Side-chain replacements in a minibinder against a Lysobacter lipase modulator

The target was the lipase modulator from Lysobacter.

Target sequence: MLATPQAQQYRQRQRFQHEARQFFAQAERLPASERERRAQALQRDIDAYEGAGELSAGETVLLRVALIRATVADPARQAELVEALAARYRGEAERRNAQWLRQQAQDPRFRDYKRREQEIVAEVMAMRAFPGGLSRDEYLRQRLQAERERVYR

Starting binder: MKIKSIKEFYEEIEEKLEKYDDPLFFFNLKSDDLSDEEYKKYWENFEKLLDELVEETKKLKKKKK

Computed backbone of the complex, before any changes:
Amino acid sequence: MLATPQAQQYRQRQRFQHEARQFFAQAERLPASERERRAQALQRDIDAYEGAGELSAGETVLLRVALIRATVADPARQAELVEALAARYRGEAERRNAQWLRQQAQDPRFRDYKRREQEIVAEVMAMRAFPGGLSRDEYLRQRLQAERERVYR
Amino acid sequence: MKIKSIKEFYEEIEEKLEKYDDPLFFFNLKSDDLSDEEYKKYWENFEKLLDELVEETKKLKKKKK
Repeated sequence: MLATPQAQQYRQRQRFQHEARQFFAQAERLPASERERRAQALQRDIDAYEGAGELSAGETVLLRVALIRATVADPARQAELVEALAARYRGEAERRNAQWLRQQAQDPRFRDYKRREQEIVAEVMAMRAFPGGLSRDEYLRQRLQAERERVYR
Repeated sequence: MKIKSIKEFYEEIEEKLEKYDDPLFFFNLKSDDLSDEEYKKYWENFEKLLDELVEETKKLKKKKK
């Protein structure tokens, strides 16, 4: 039986998580050059997973903060880097909010969709079980996609 | 001054992820599947996490001096 792409992706992700946990358990005991090499490799993997949409924002930021702690000796510099990281993610939220406001002001279909979206979110958040073994998040995304297709045909 | 090990720090952060009601791991910065309302809600929770990390790091800066 051949592994599906989803199953192979899941195993690859599990190996990544295991490697990160091992690194952080050992980081203080590694020689500085080895710690830096492994930290750079983890950084590249985090960037790739974030770019592919395969890490949550919470998981991503925690890994990046842990890397800063593991590779930057000066606490003042650590604080600067953590603040810069936080500012980066806050900027993304601001850009998305600005886009949302422009769309709401200019398109009656967008406003109608957003009202329906709010109703759907409230319904799904009140549910305890979901069809087909879906998670709440997966089910919510399916409901919202169907509504977008109906409104914006 | 007692400074958490990198391992202890990472384990504490994992506990914070479990503490939050899954909005942070549902959250994907590159996903177009999120509604704007869903995105905003999860960003608010994520902002709380970021505030905690920034404040914790500032405490380490102050204690070093």

All structures and outcomes here were predicted by computation, and none was measured.

The first mutant was p.Asp36Phe/p.Leu50Tyr, both in the binder's second helix. Asp36 had hydrogen-bonded to target Trp100 and formed a salt bridge with Lys114, while Leu50 lay against target Val61 and Ala86. Computationally, this mutant bound far less well than the starting design, which remained the reference. It could not be placed reliably on the target. Lost polar contacts or crowding by tyrosine could have been responsible.

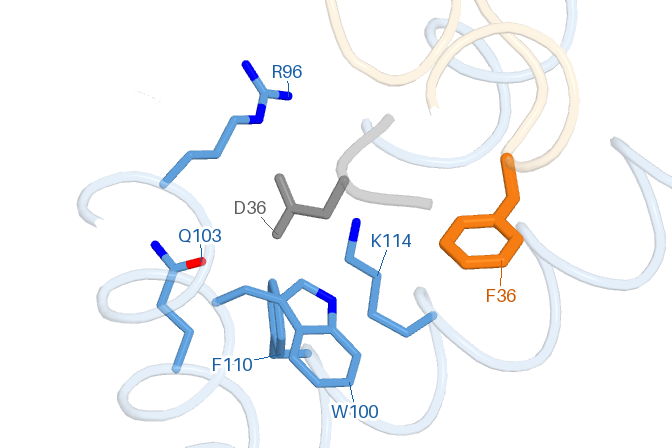
The p.Asp36Phe replacement overlaid on the earlier pose near Trp100 and Lys114, with the old side chain gray, the new one orange and target residues blue. The close-ups each come from a single predicted structure, whose polar contacts are dashed; the description keeps to bonds found in a majority of the models.

Next, p.Leu49Ser replaced a second-helix leucine that touched target Leu62. In this binder, it sharply reduced predicted binding and was discarded. No dependable pose emerged, probably because small, polar serine could not supply the leucine's hydrophobic packing.

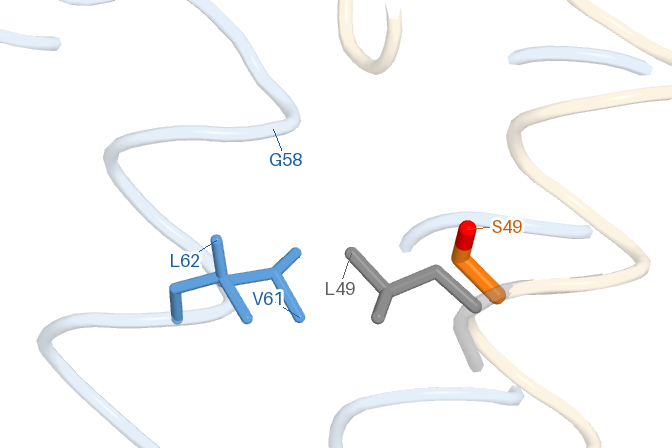
The p.Leu49Ser replacement near target Gly58, Val61 and Leu62.

The p.Phe26Ile mutant changed a loop residue with no consistent target contact. In its presence, modelled binding appeared unaffected, so the reference stood. Isoleucine only grazed target Arg141, suggesting that this position contributed little.

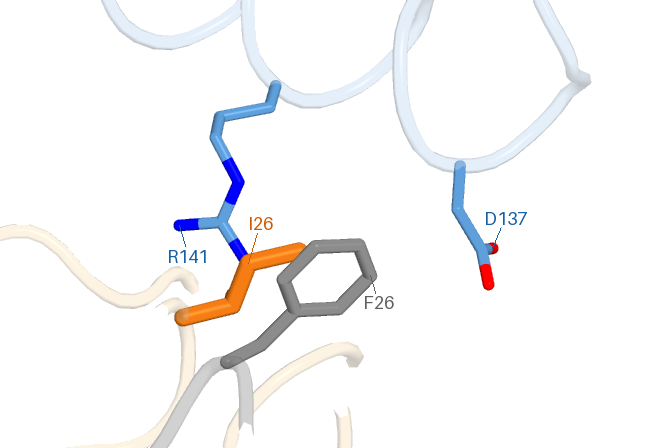
The p.Phe26Ile replacement near target Asp137 and Arg141.

In p.Tyr39Trp/p.Lys61Ala, the original second-helix residues had rested on target Arg96 and Ala76, respectively. When the pair was introduced, predicted binding improved, and this became the reference. Trp39 reached target Ala93 as well as Arg96, Ala61 sat against Pro75, and binder Val54 picked up target Val82. The broader indole ring may have covered the target helix better, but neither replacement was tested alone.

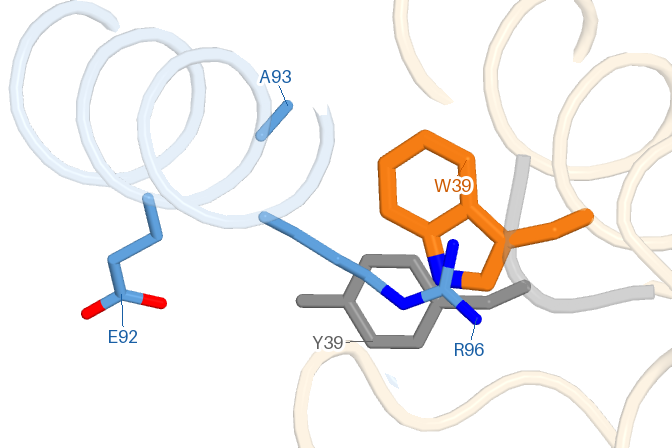
The p.Tyr39Trp replacement near target Glu92, Ala93 and Arg96.

Then p.Ile6Val shortened a first-helix residue that contacted target Phe24, Ala27, Glu28, Arg69 and Ala70. Against the reference, it tied on predicted affinity and was not kept. Valine retained Phe24, Arg69, Ala70 and a backbone hydrogen bond to Glu28, so the packing it lost on Ala27 and Glu28 seemed dispensable.

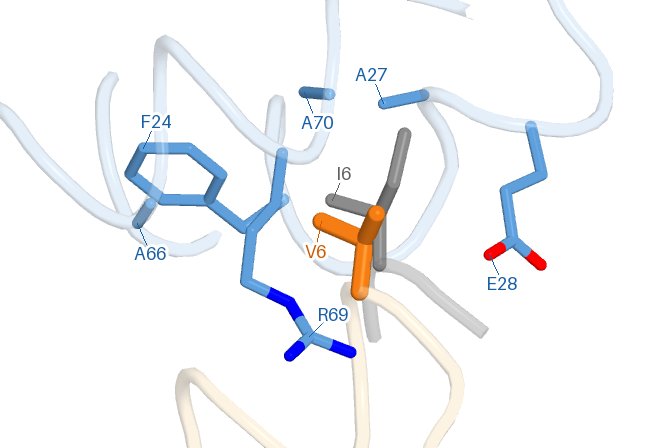
The p.Ile6Val replacement among target Phe24, Ala27, Glu28, Arg69 and Ala70.

The p.Asp32Met mutant altered a loop aspartate that just brushed target Glu117. Computationally, it bound comparably to the reference, which stayed in place. Methionine lay along target Arg96, Gln99 and Trp100, but the added contact brought no evident benefit.

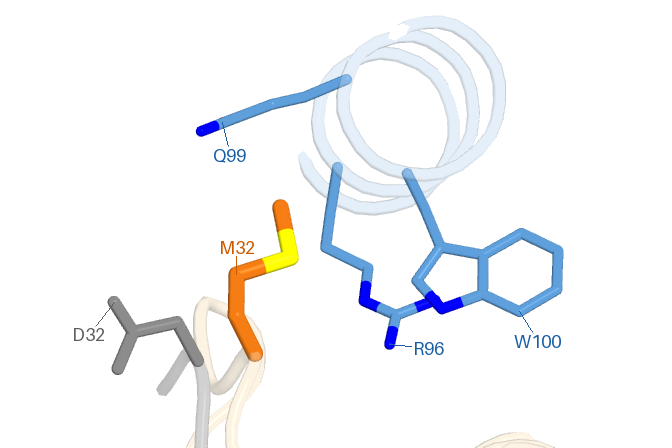
The p.Asp32Met replacement near target Arg96, Gln99 and Trp100.

With p.Glu14Pro, proline replaced a first-helix glutamate that formed a salt bridge with target Arg21. In this binder, it greatly boosted predicted binding, giving a new reference that also carried Trp39 and Ala61. Pro14 itself had no lasting target contact. However, binder Phe9 and Lys16 gained contact with target Leu62, and Leu17 with Gly58, while binder Leu50 and Val54 lost target Tyr89 and Val82, respectively. Proline lacks the amide hydrogen used in helical hydrogen bonding and often bends a helix, so it may have seated its neighbors better. The contacts alone did not explain the size of the gain.

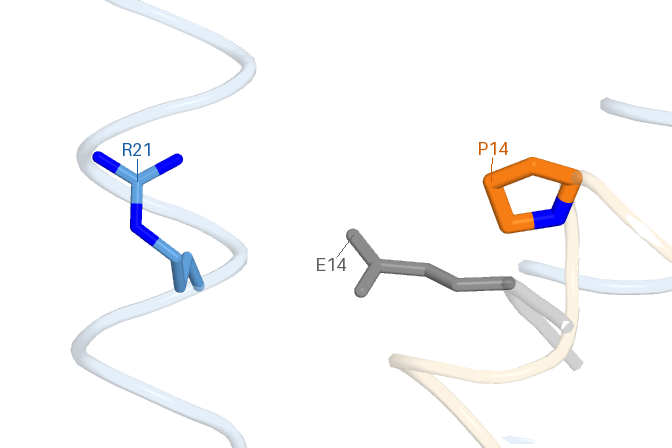
The p.Glu14Pro replacement near target Arg21.

The p.Leu50Glu/p.Ala61Trp mutant changed two second-helix residues: the leucine against target Val61, Ala86 and Arg90, and the alanine against Pro75. With both present, predicted binding appeared severely diminished, and they were dropped. The binding mode was left uncertain. Burying a charge would have been costly, and both this and the tyrosine mutant fitted a preference for an aliphatic residue at 50, although each carried another replacement that could have done the damage.

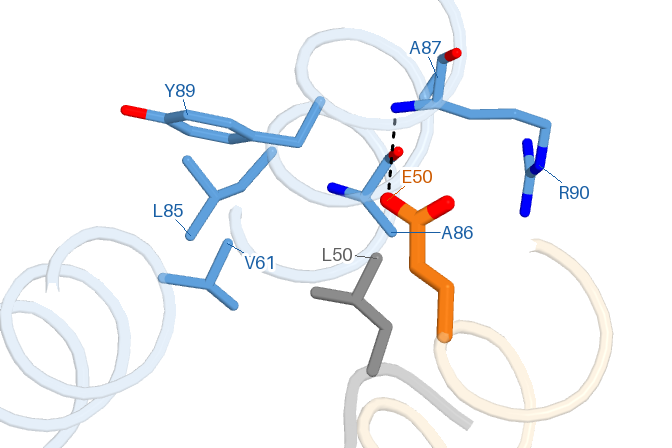
The p.Leu50Glu replacement near target Val61, Ala86, Tyr89 and Arg90.

In p.Ile6Val/p.Phe26Thr, the isoleucine had touched target Phe24, Glu28, Arg69 and Ala70, and the loop phenylalanine had no regular partner. When these were introduced, computed binding was essentially unchanged, as was the reference. Valine gave up only Glu28, and threonine stayed off the target. Position 26 apparently needed neither a ring nor a hydrophobic side chain.

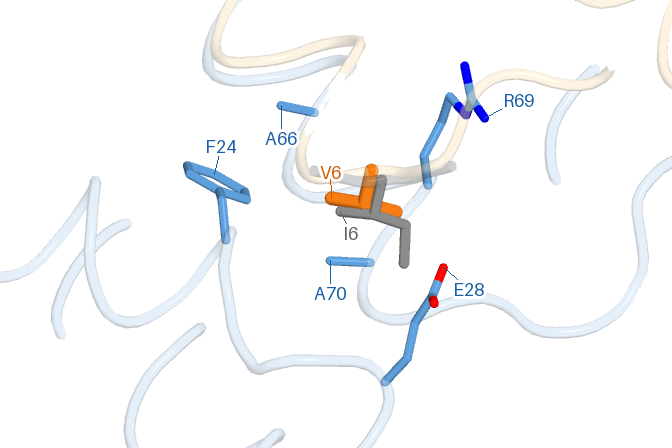
The p.Ile6Val replacement near target Phe24, Glu28, Arg69 and Ala70.

The p.Ile6Val/p.Phe27Pro mutant paired the same shortening with replacement of a loop residue resting on target Ala57. It tied with the reference on predicted affinity and was set aside. Valine behaved as before, proline scarcely reached Ala57, and binder Asp36 gained a backbone hydrogen bond to target Glu117. The ring at 27 seemed expendable, unless that bond had compensated.

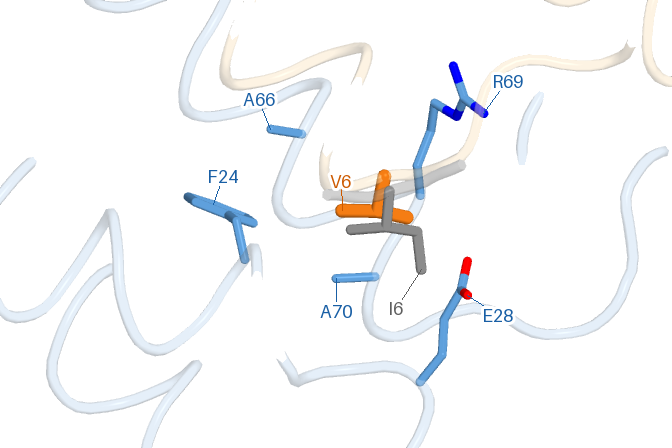
The p.Ile6Val replacement beside target Phe24, Ala66, Arg69 and Ala70.

Next came p.Asp21Ile, at a loop position without a persistent target contact. Computationally, it bound less well than the reference and was rejected. Isoleucine skimmed target Gly58, binder Leu50 regained target Tyr89, and binder Trp43 lost target Arg90. These shifts gave no clear explanation. Aspartate often stabilizes turns at helix ends, so the loop's shape may have suffered.

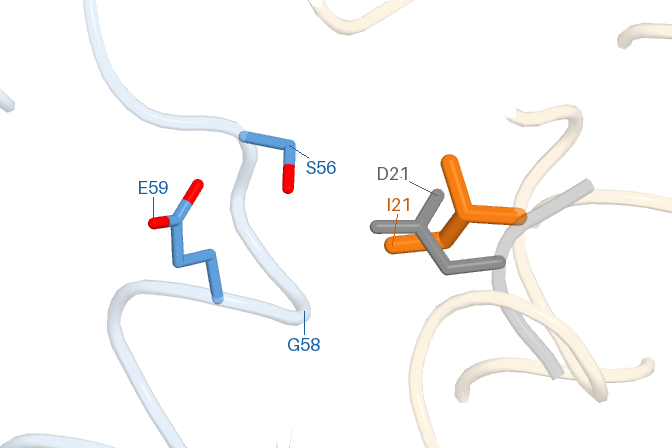
The p.Asp21Ile replacement near target Ser56, Gly58 and Glu59, with the old binder overlaid on the new pose.

In p.Leu29Asn/p.Leu60His, the loop leucine had only glanced off target Arg96, and the second-helix leucine off Arg69. The pair did not appreciably alter predicted binding and was not carried forward. Asn29 had no stable contact, and His60 lightly touched target Arg69 and Pro75. Binder Asp36 gained a backbone hydrogen bond to target Glu117, and binder Glu38 met target Leu140. Both leucines were probably peripheral enough to tolerate polar substitutes.

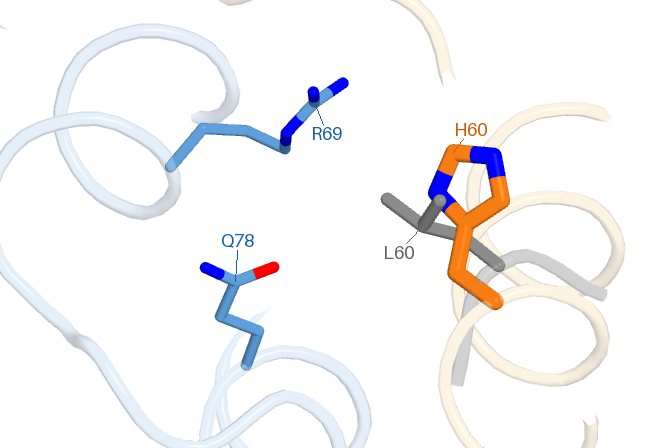
The p.Leu60His replacement near target Arg69 and Gln78.

The p.Leu17Tyr/p.Leu49His mutant changed a leucine in each helix. Leu17 had covered target Gly58, Glu59 and Leu62, and Leu49 also met Leu62. In the presence of this pair, modelled binding appeared greatly diminished, and the reference was retained. No trustworthy pose was found. Histidine, like serine earlier, may have been too polar at 49, although tyrosine at 17 could also have crowded the site.

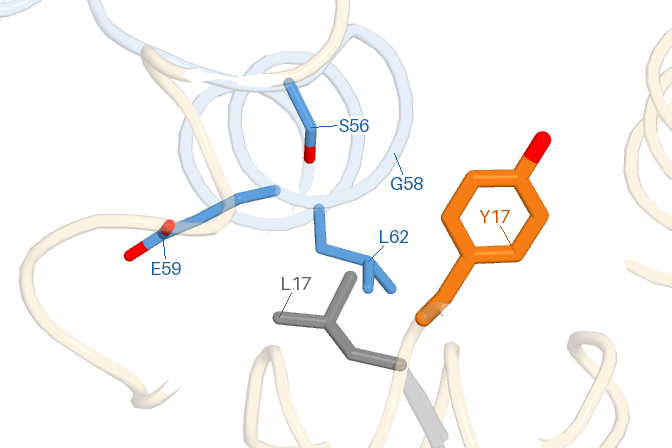
The p.Leu17Tyr replacement overlaid on the earlier pose near target Gly58, Glu59 and Leu62.

In p.Ser5Gln/p.Leu53Tyr, the loop serine had made marginal contact with target Arg69, while the second-helix leucine sat against Val61 and Leu62. When these were introduced, predicted binding was much weakened, and they were discarded. Gln5 had no consistent contact, and Tyr53 kept Leu62 but lost Val61. A new salt bridge from binder Glu56 to target Arg69 did not rescue the mutant. The tyrosine likely fitted this aliphatic patch poorly, though its effect was not isolated.

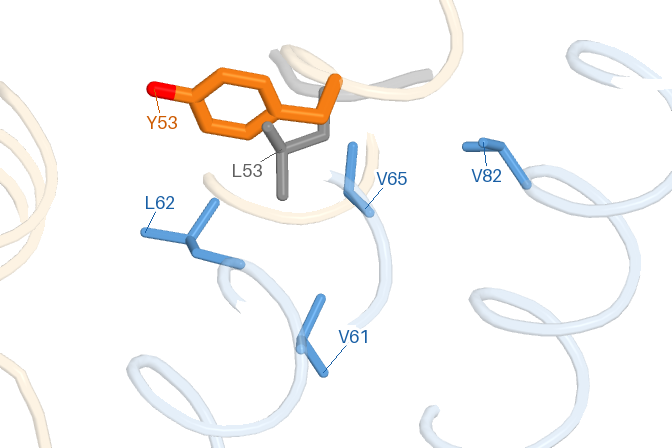
The p.Leu53Tyr replacement among target Val61, Leu62, Val65 and Val82.

The p.Asp36Glu/p.Leu53Ile mutant changed that same leucine and the aspartate lying against target Trp100. Against the reference, it tied on predicted affinity and was not adopted. Glu36 kept Trp100 and formed a salt bridge with target Lys114, while Ile53 kept Leu62 and traded Val61 for Val65. Binder Trp39 reached target Trp100, but binder Glu37 came near the like-charged target Glu117. Since isoleucine also lost Val61, the trouble with tyrosine at 53, if it was the cause, more likely lay in its bulk or polarity.

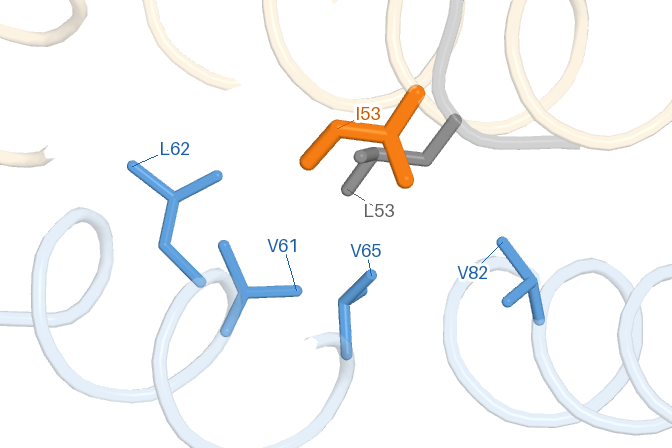
The p.Leu53Ile replacement among target Val61, Leu62, Val65 and Val82.

The p.Phe25Pro mutant replaced a loop residue with no sustained target contact. Computationally, it bound about as well as the reference, which was kept. Proline just reached target Ser56, and binder Asp36 lost target Trp100, suggesting that neither that contact nor the ring at 25 was essential.

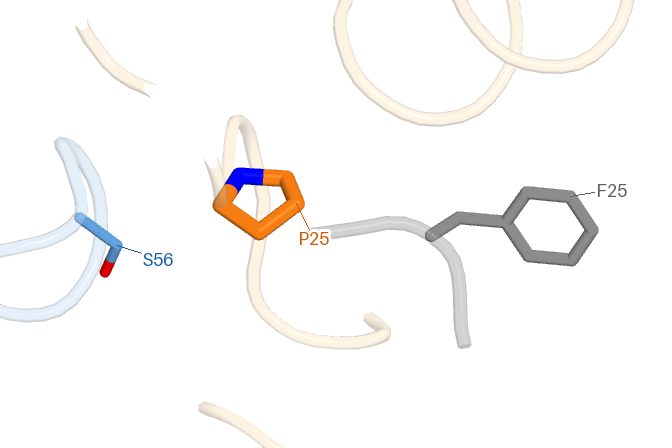
The p.Phe25Pro replacement near target Ser56, with the old binder overlaid on the new pose.

The best design overall was p.Glu14Pro/p.Tyr39Trp/p.Lys61Ala, which was predicted to bind far better than the starting binder, with a confidently modelled interface.

Final binder: MKIKSIKEFYEEIPEKLEKYDDPLFFFNLKSDDLSDEEWKKYWENFEKLLDELVEETKKLAKKKK

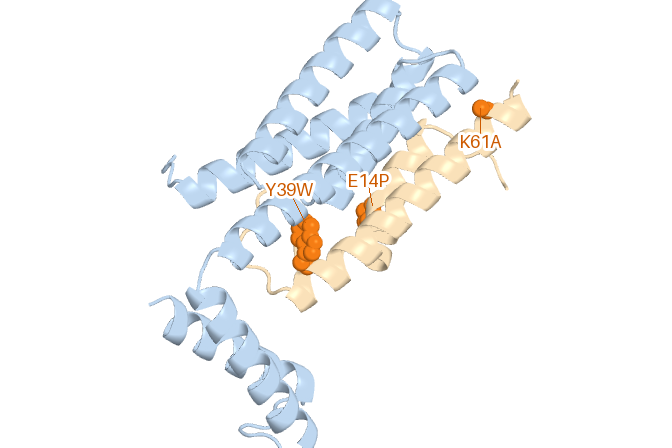
The final complex, with the target pale blue, the binder pale orange and the side chains that differ from the start as orange spheres.

The predictions favored a hydrophobic center around target Gly58, Val61, Leu62 and Val65, covered by binder Phe9, Ile13, Leu17, Phe46, Leu49, Leu50 and Leu53. Leucine at 49 had the most direct support, and 53 accepted leucine or isoleucine. Beside this center, isoleucine or valine at binder position 6 joined Tyr10 against target Phe24. Binder Trp39 and Trp43 lay along the target helix bearing Arg90, Ala93 and Arg96. Salt bridges, never tested directly, linked binder Glu47 and Asp51 to target Arg90, and binder Lys58 to target Glu83.

The models also favored proline over glutamate at binder position 14, tryptophan at 39 together with alanine at 61, and aspartate over isoleucine at 21. Binder positions 25, 26, 27, 29, 32 and 60 tolerated the replacements tried but offered no gain. The main thing to avoid, on these predictions, was a polar, charged or bulky aromatic replacement of the leucines at 17, 49, 50 and 53, bearing in mind that only 49 was tested on its own.